The site on acylphosphatase-2 poses a mixed chemical problem. A glycine-containing loop offers backbone groups for hydrogen bonding, while the surface beside it combines positive and negative charges with methionine and tyrosine side chains. A binder has to satisfy the polar groups while covering the greasy ones.

Target sequence: MSALTKASGSLKSVDYEVFGRVQGVCFRMYTEEEARKLGVVGWVKNTSQGTVTGQVQGPEDKVNAMKSWLSKVGSPSSRIDRTKFSNEKEISKLDFSGFSTRY

Starting binder, a 90-residue minibinder: QKIRIEDEIKEYLKNSSERIKEDFADAASHIEILYNEYKGSSSELSKFLKVAEFHLKKVEERAKDLPDKEKKIVKKSAKLLLRLIKRRLQ

This is the structural model for those sequences.
Amino acid sequence: MSALTKASGSLKSVDYEVFGRVQGVCFRMYTEEEARKLGVVGWVKNTSQGTVTGQVQGPEDKVNAMKSWLSKVGSPSSRIDRTKFSNEKEISKLDFSGFSTRY
Amino acid sequence: QKIRIEDEIKEYLKNSSERIKEDFADAASHIEILYNEYKGSSSELSKFLKVAEFHLKKVEERAKDLPDKEKKIVKKSAKLLLRLIKRRLQ
Repeated sequence: MSALTKASGSLKSVDYEVFGRVQGVCFRMYTEEEARKLGVVGWVKNTSQGTVTGQVQGPEDKVNAMKSWLSKVGSPSSRIDRTKFSNEKEISKLDFSGFSTRY
Repeated sequence: QKIRIEDEIKEYLKNSSERIKEDFADAASHIEILYNEYKGSSSELSKFLKVAEFHLKKVEERAKDLPDKEKKIVKKSAKLLLRLIKRRLQ
């Protein structure tokens, strides 16, 4: 299987939760913007526990890029202490039509 | 500062949707953090204003699918928030 056929290749889904100073720093807005740039879909939300959680879906290479952003970059004033990924799996179709903030 | 910018804008937005309230609270909180904590490698105040304006433009963009009444509230609230920020910089 060539790497270039992966442009049309497997879709991945992953859930995430980001810990640190991640609320009150526009994390959700920057997550939406990064997801738009990468072409991934899903959602992002603030939790009552002070974390940011959500799902991201898309081509494997784009999901991996989004995971890196959620772990190492975040919004300009955020401090990411750690990011937990769960339910990572291959999927046959996207469950969302875009990337949205849940309130 | 006796009253946080976030608290001032919250009162103005009290009758708006939760989506608008949260977007503005997020932007105001971020701006106040930058104002109060940040003196580091990028301590230039003009950069701070550009970041603030960028965030407020994004809030307006995220509201573009809302009814005209809500979009007007968002536009007025963004101008108010900017005015409050500039007052703090004096």

Every structure and effect described here is computed, not measured.

The starting binder meets the target with helices 2 and 3. Helix 2 runs along the target's G24 to C26 loop and reaches target R21, R28, S77 and Y103. Helix 3 faces the target helix bearing M29, Y30 and E32. Each trial mutates the best binder so far, called the working design, and is compared with it.

## Trial 1: position 45

The mutation L to K at position 45 sends predicted affinity sharply up. Neither side chain at this helix 3 position holds a contact with the target. Elsewhere, binder E37 loses its salt bridge to target R21, and binder F54 and H55 stop packing against target Y30. The contacts do not explain the gain. K45 enters the working design.

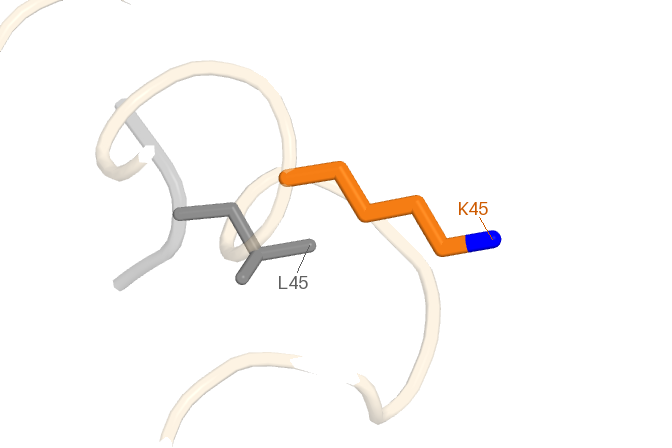
L to K at binder position 45, with no target residue near enough to draw; close-ups show old side chains in gray, new ones in orange and target residues in blue. Only one of the repeated predictions is pictured each time, with dashes for its possible hydrogen bonds; the text counts only contacts that most of the models share.

## Trial 2: positions 19 and 62

Applied to the working design, R to Q at position 19 and R to Y at position 62 strongly disfavor predicted binding. On helix 2, Q19 rests against target Y103 as the arginine does. On helix 3, R62 lies against target M29, forms a salt bridge with target E32 and hydrogen-bonds to Y103, whereas tyrosine only grazes E32. Losing that long, charged side chain is the likelier cause, though it is not tested alone. Both mutations are dropped.

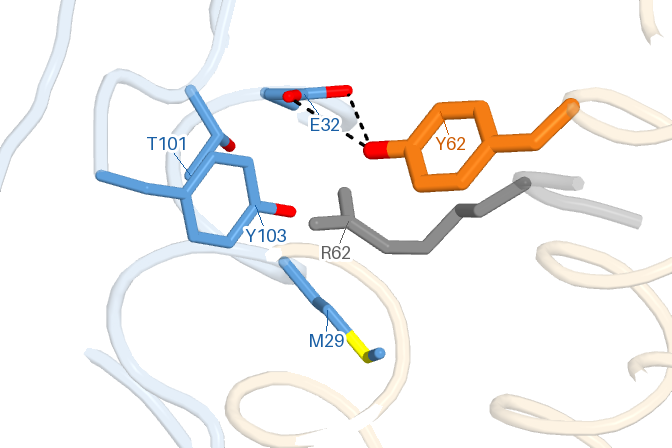
R to Y at binder position 62, with target M29, E32, T101 and Y103.

## Trial 3: positions 18, 22 and 23

Per the model, E to D at position 18, E to R at position 22 and D to E at position 23 probably lower affinity a great deal. The variant has no reliable placement on the target. In the working design all three helix 2 residues border target Y103: E18 marginally, E22 by packing and D23 by packing and a hydrogen bond. E22 also pairs with target R28, so an arginine there may be repelled. None is kept.

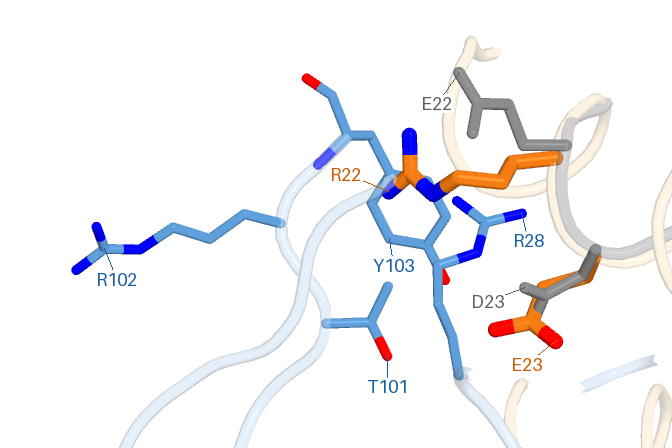
E to R at binder position 22 and D to E at 23, overlaid on the working design's pose near target R28 and Y103.

## Trial 4: position 22

The variant with E to Q at position 22 is a weaker predicted binder than the working design. Glutamine still lies against target Y103, but the salt bridge to target R28 becomes a neutral hydrogen bond. For a side chain of this length, the negative charge appears worth having. E22 stays.

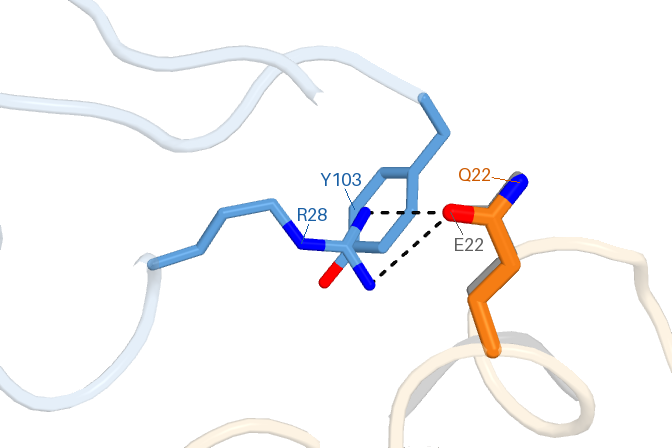
E to Q at binder position 22, with target R28 and Y103.

## Trial 5: positions 2, 29 and 70

With K to P at position 2, S to G at position 29 and E to D at position 70, the modelled association seems to improve. Positions 2, in the N-terminal loop, and 70, in helix 4, make no lasting target contact. On helix 2, S29 packs against target G24 and hydrogen-bonds to its backbone, while glycine hardly reaches it.

Binder E22 gains packing on target R28, and binder I33 on target S77. Binder D26 loses backbone hydrogen bonds to target V25 and C26, and binder H55 leaves C26. The smaller residue may let the helix settle differently, but credit cannot be divided. All three mutations are carried forward.

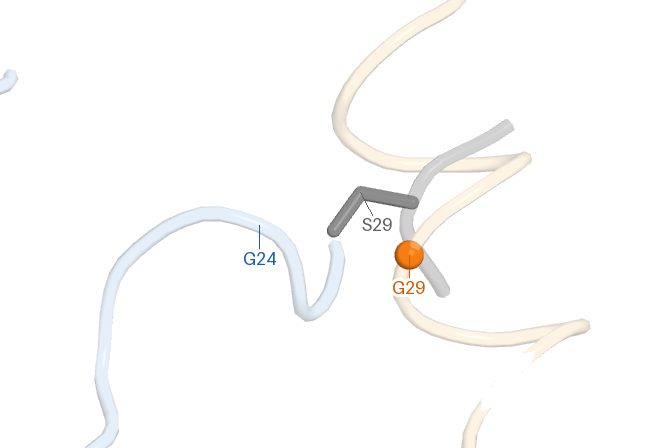
S to G at binder position 29, with target G24.

## Trial 6: positions 22 and 26

Together, E to K at position 22 and D to A at position 26 send predicted affinity sharply down. No dependable complex emerges. Both original acids form salt bridges with target R28, and D26 also packs against target C26 and hydrogen-bonds to the backbone of target G24. Removing both and adding a positive charge plausibly leaves R28 without a partner. The pair is discarded.

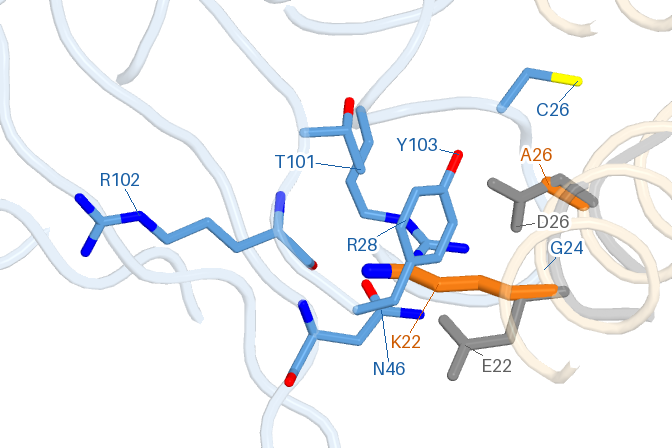
E to K at binder position 22 and D to A at 26, overlaid on the working design's pose near target G24, C26, R28 and Y103.

## Trial 7: positions 3, 7 and 21

Applied to the working design, I to L at position 3, D to E at position 7 and K to R at position 21 are roughly neutral for predicted binding. These conservative swaps lie in the N-terminal loop, helix 1 and helix 2, and none engages the target before or after. They are not adopted.

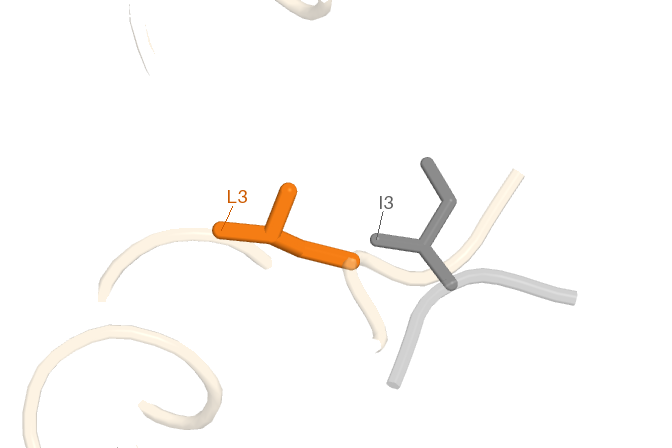
I to L at binder position 3, with no target residue near enough to draw.

## Trial 8: positions 27 and 34

Per the model, A to G at position 27 and L to E at position 34 probably reduce affinity substantially. Position 27 only brushes target C26 either way. E34 gains a hydrogen bond to target S77, which leucine merely skims, but binder I33 stops packing against S77 and binder E22 against target R28. Glycine and the loss of a hydrophobic side chain may unsettle helix 2. Neither is retained.

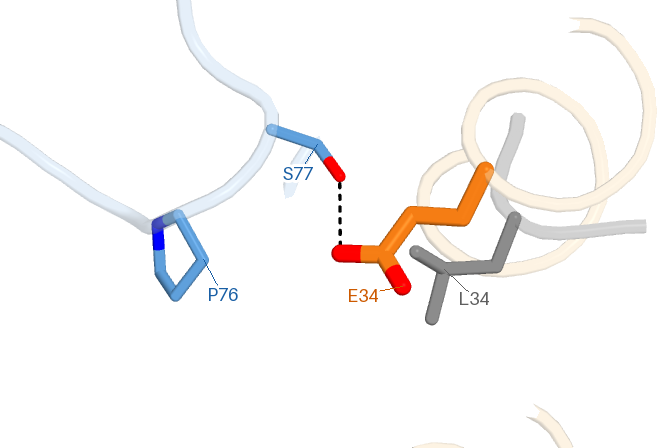
L to E at binder position 34, with target P76 and S77.

## Trial 9: positions 8, 22 and 59

The variant with E to L at position 8, E to Q at position 22 and V to A at position 59 is a far weaker predicted binder. Its position on the target is uncertain. Binder E8, in helix 1, and V59, in helix 3, have no stable target contacts to lose. Q22 gives up the charge facing target R28, a predicted cost in trial 4, but the larger drop suggests another mutation contributes. The working design stands.

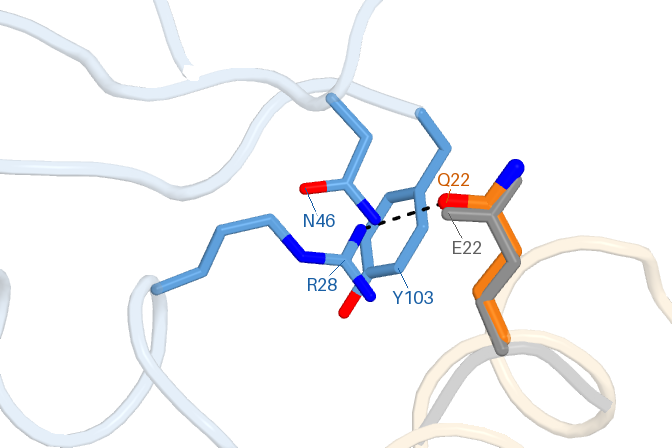
E to Q at binder position 22, with target R28, N46 and Y103.

## Trial 10: position 25

With A to L at position 25, the modelled association seems to deteriorate. Both side chains on helix 2 barely reach target G24. Neighboring binder D26 gains packing on G24 and a hydrogen bond to the backbone of target V25, so the contacts do not account for the decline. A25 stays.

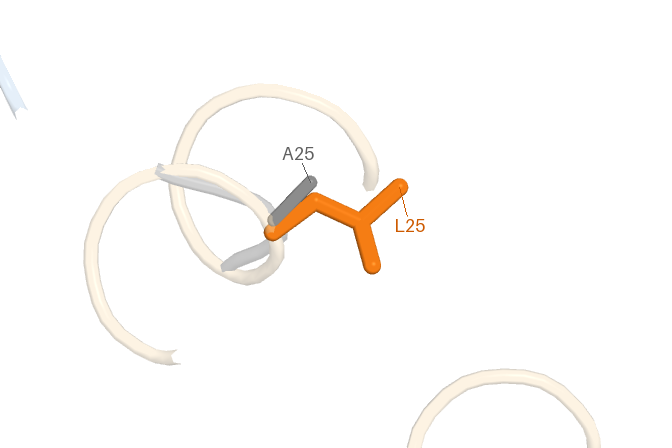
A to L at binder position 25, with no target residue near enough to draw.

## Trial 11: position 59

The mutation V to A at position 59 sends predicted affinity sharply down. Neither residue holds a target contact, yet binder H55 gains packing on target C26 and binder E22 loses it on target R28. Valine may support the binder's own helix packing, which could also help explain trial 9. V59 stays.

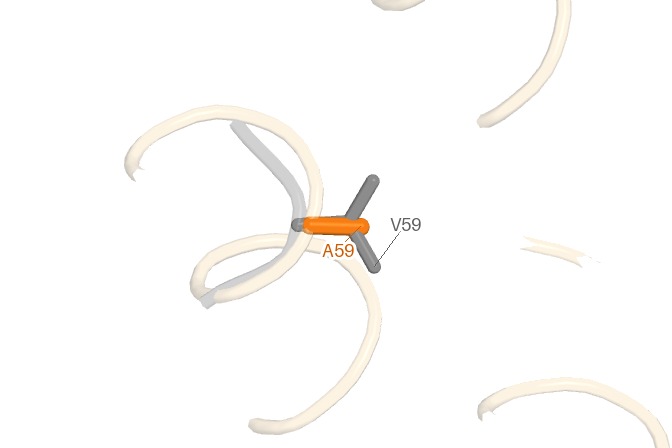
V to A at binder position 59, with no target residue near enough to draw.

## Trial 12: positions 22, 29 and 62

Applied to the working design, E to S at position 22, G to S at position 29 and R to I at position 62 strongly disfavor predicted binding. S22 trades the salt bridge with target R28 for a hydrogen bond, and S29 regains its contacts with target G24. Isoleucine loses all that R62 does at target M29, E32 and Y103, and binder H55 loses its hydrogen bond to target Y30. Trial 2 makes position 62 a suspect, without proving it. The set is dropped.

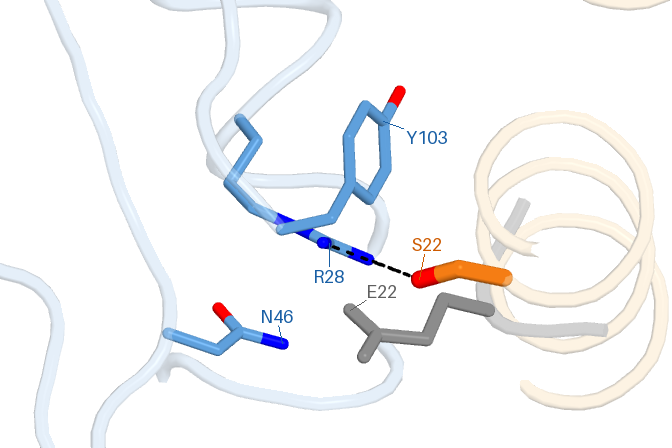
E to S at binder position 22, with target R28, N46 and Y103.

## Trial 13: positions 23, 27 and 34

Per the model, D to E at position 23, A to S at position 27 and L to F at position 34 probably cut affinity severely. The binder cannot be placed with confidence. A longer acid may misalign the hydrogen bond that D23 makes to target Y103. Larger residues could also crowd target C26 and S77, which binder A27 and L34 respectively just touch. None is kept.

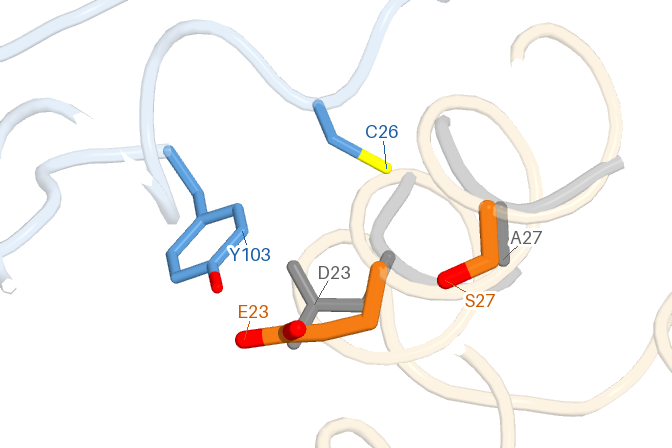
D to E at binder position 23 and A to S at 27, overlaid on the working design's pose near target C26 and Y103.

## Trial 14: position 55

The variant with H to Y at position 55 is a much weaker predicted binder. Tyrosine keeps histidine's hydrogen bond from helix 3 to target Y30 and adds packing against Y30 and target C26. Binder D26 gains hydrogen bonds to the target loop's backbone, while binder E22 loses packing on target R28. The bigger ring may shift the binder's seating, though the contacts offer no clear explanation. H55 stays.

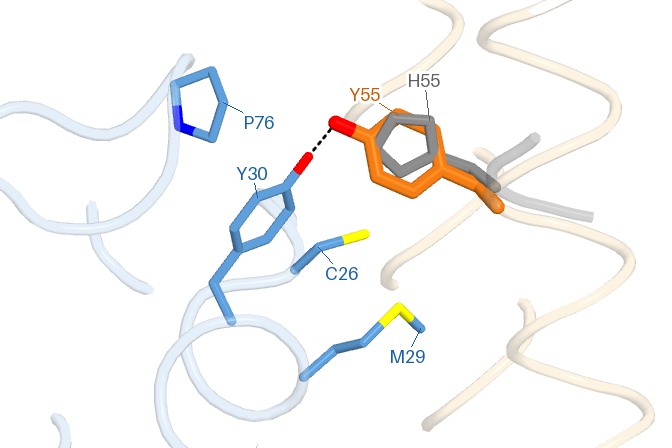
H to Y at binder position 55, with target C26, M29, Y30 and P76.

## Trial 15: positions 22 and 30

With E to K at position 22 and H to R at position 30, the modelled association seems to deteriorate badly. No trustworthy binding geometry remains. Binder H30 nestles against target V25, C26 and S77, hydrogen-bonds to S77 and makes a backbone-to-backbone hydrogen bond with target G24. Arginine may fit that niche poorly, and K22 again sets a positive charge beside target R28. Both are discarded.

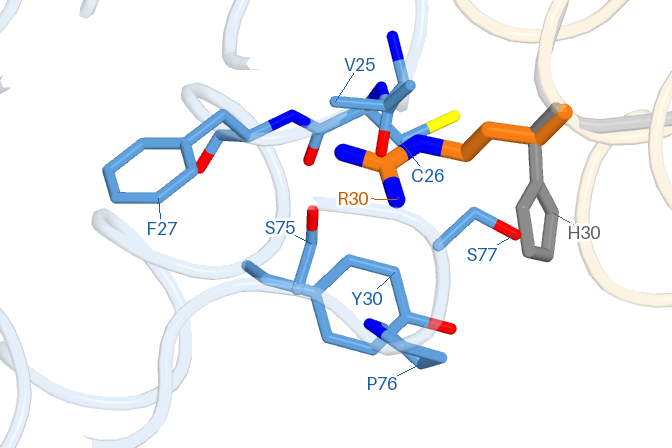
H to R at binder position 30, overlaid on the working design's pose near target V25, C26 and S77.

## Trial 16: positions 22 and 37

Together, E to S at position 22 and E to K at position 37 send predicted affinity up. Serine gives up the salt bridge and packing with target R28, but hydrogen-bonds to it through both side chain and backbone, and still rests against target Y103. A short polar residue may allow a close approach that makes up for the lost charge. Position 37, further along helix 2, holds no target contact before or after, yet may share the credit. Both mutations join the working design.

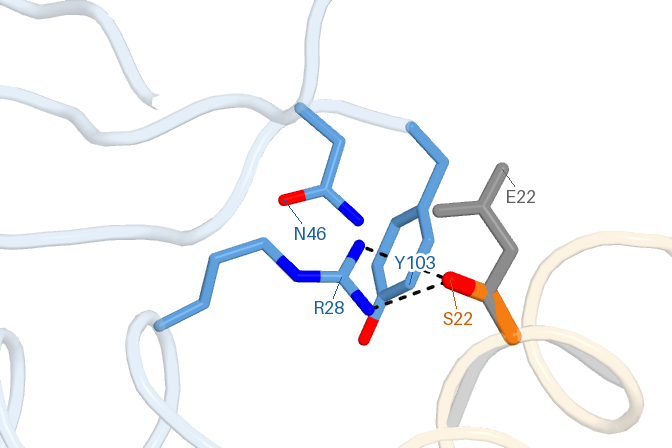
E to S at binder position 22, with target R28, N46 and Y103.

## Trial 17: positions 22, 39 and 88

Applied to the working design, S to Q at position 22, K to G at position 39 and R to A at position 88 disfavor predicted binding. Glutamine packs against target R28 and Y103 and keeps a hydrogen bond to R28, but the backbone hydrogen bond disappears. This is consistent with trial 4, although positions 39, in a loop, and 88, in helix 4, could act indirectly despite lacking target contacts. None is adopted.

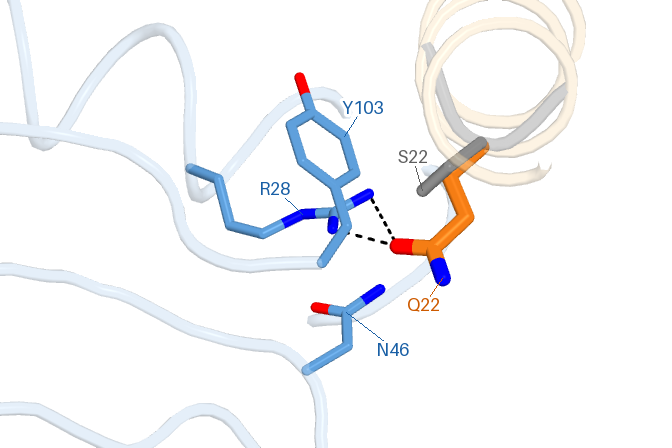
S to Q at binder position 22, with target R28, N46 and Y103.

## Trial 18: positions 34, 54 and 62

Per the model, L to M at position 34, F to L at position 54 and R to A at position 62 probably lower affinity greatly. M34 skims target S77 as leucine does, and L54 loses a faint touch on target Y30. Alanine removes R62's contacts with target M29, E32 and Y103, the likeliest cause. Binder H55 gains packing on M29, while binder D23 loses it on Y103. The working design is unchanged.

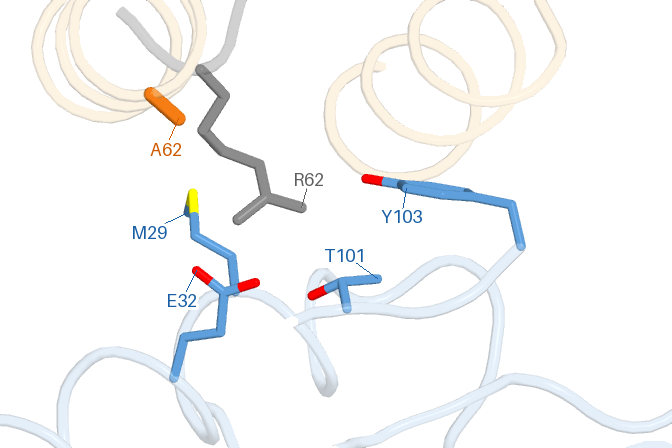
R to A at binder position 62, with target M29, E32, T101 and Y103.

## The final design

The best design overall comes from trial 16, with a confidently modelled interface and far better predicted binding than the start. It carries K to P at position 2, E to S at 22, S to G at 29, E to K at 37, L to K at 45 and E to D at 70.

Final sequence: QPIRIEDEIKEYLKNSSERIKSDFADAAGHIEILYNKYKGSSSEKSKFLKVAEFHLKKVEERAKDLPDKDKKIVKKSAKLLLRLIKRRLQ

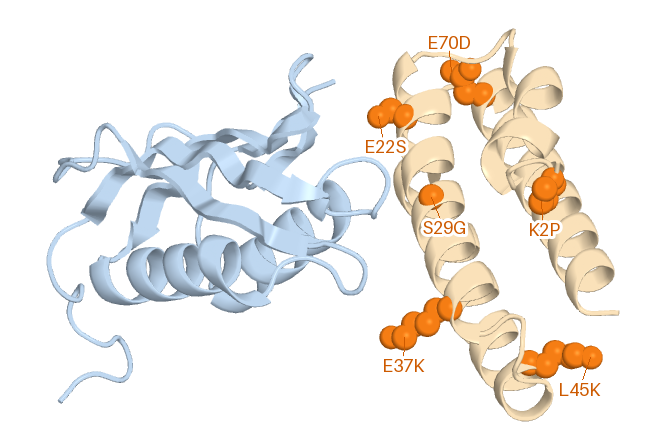
The final complex, with the target in pale blue, the binder in pale orange and side chains that differ from the start as orange spheres.

## What this target wants from a binder

On helix 2, the predictions favor aspartate at binder position 26, serving target R28 and the loop backbone, and histidine at 30, against target V25, C26 and S77. Binder R19 and D23 cover target Y103, and the hydrophobic I33 lies on target R21 and S77. At position 22, the best design uses a small hydrogen-bonding serine, with glutamate also workable.

On helix 3, they favor arginine at 62, long enough to cover target M29 and reach E32 and Y103, with binder K58 also on M29. Histidine is preferred to tyrosine at 55, beside target Y30. Much of this rests on modelled contacts and combined mutations, but single mutations support K45, V59 and A25, none of which makes a firm target contact.

The predictions argue against lysine, arginine or glutamine at 22, replacing R62, and disturbing D23, A27 or L34, although these changes mostly come in groups. They also argue against adding bulk at 25 or 55 just to gain contacts, since both such variants gain some and are predicted to bind less well.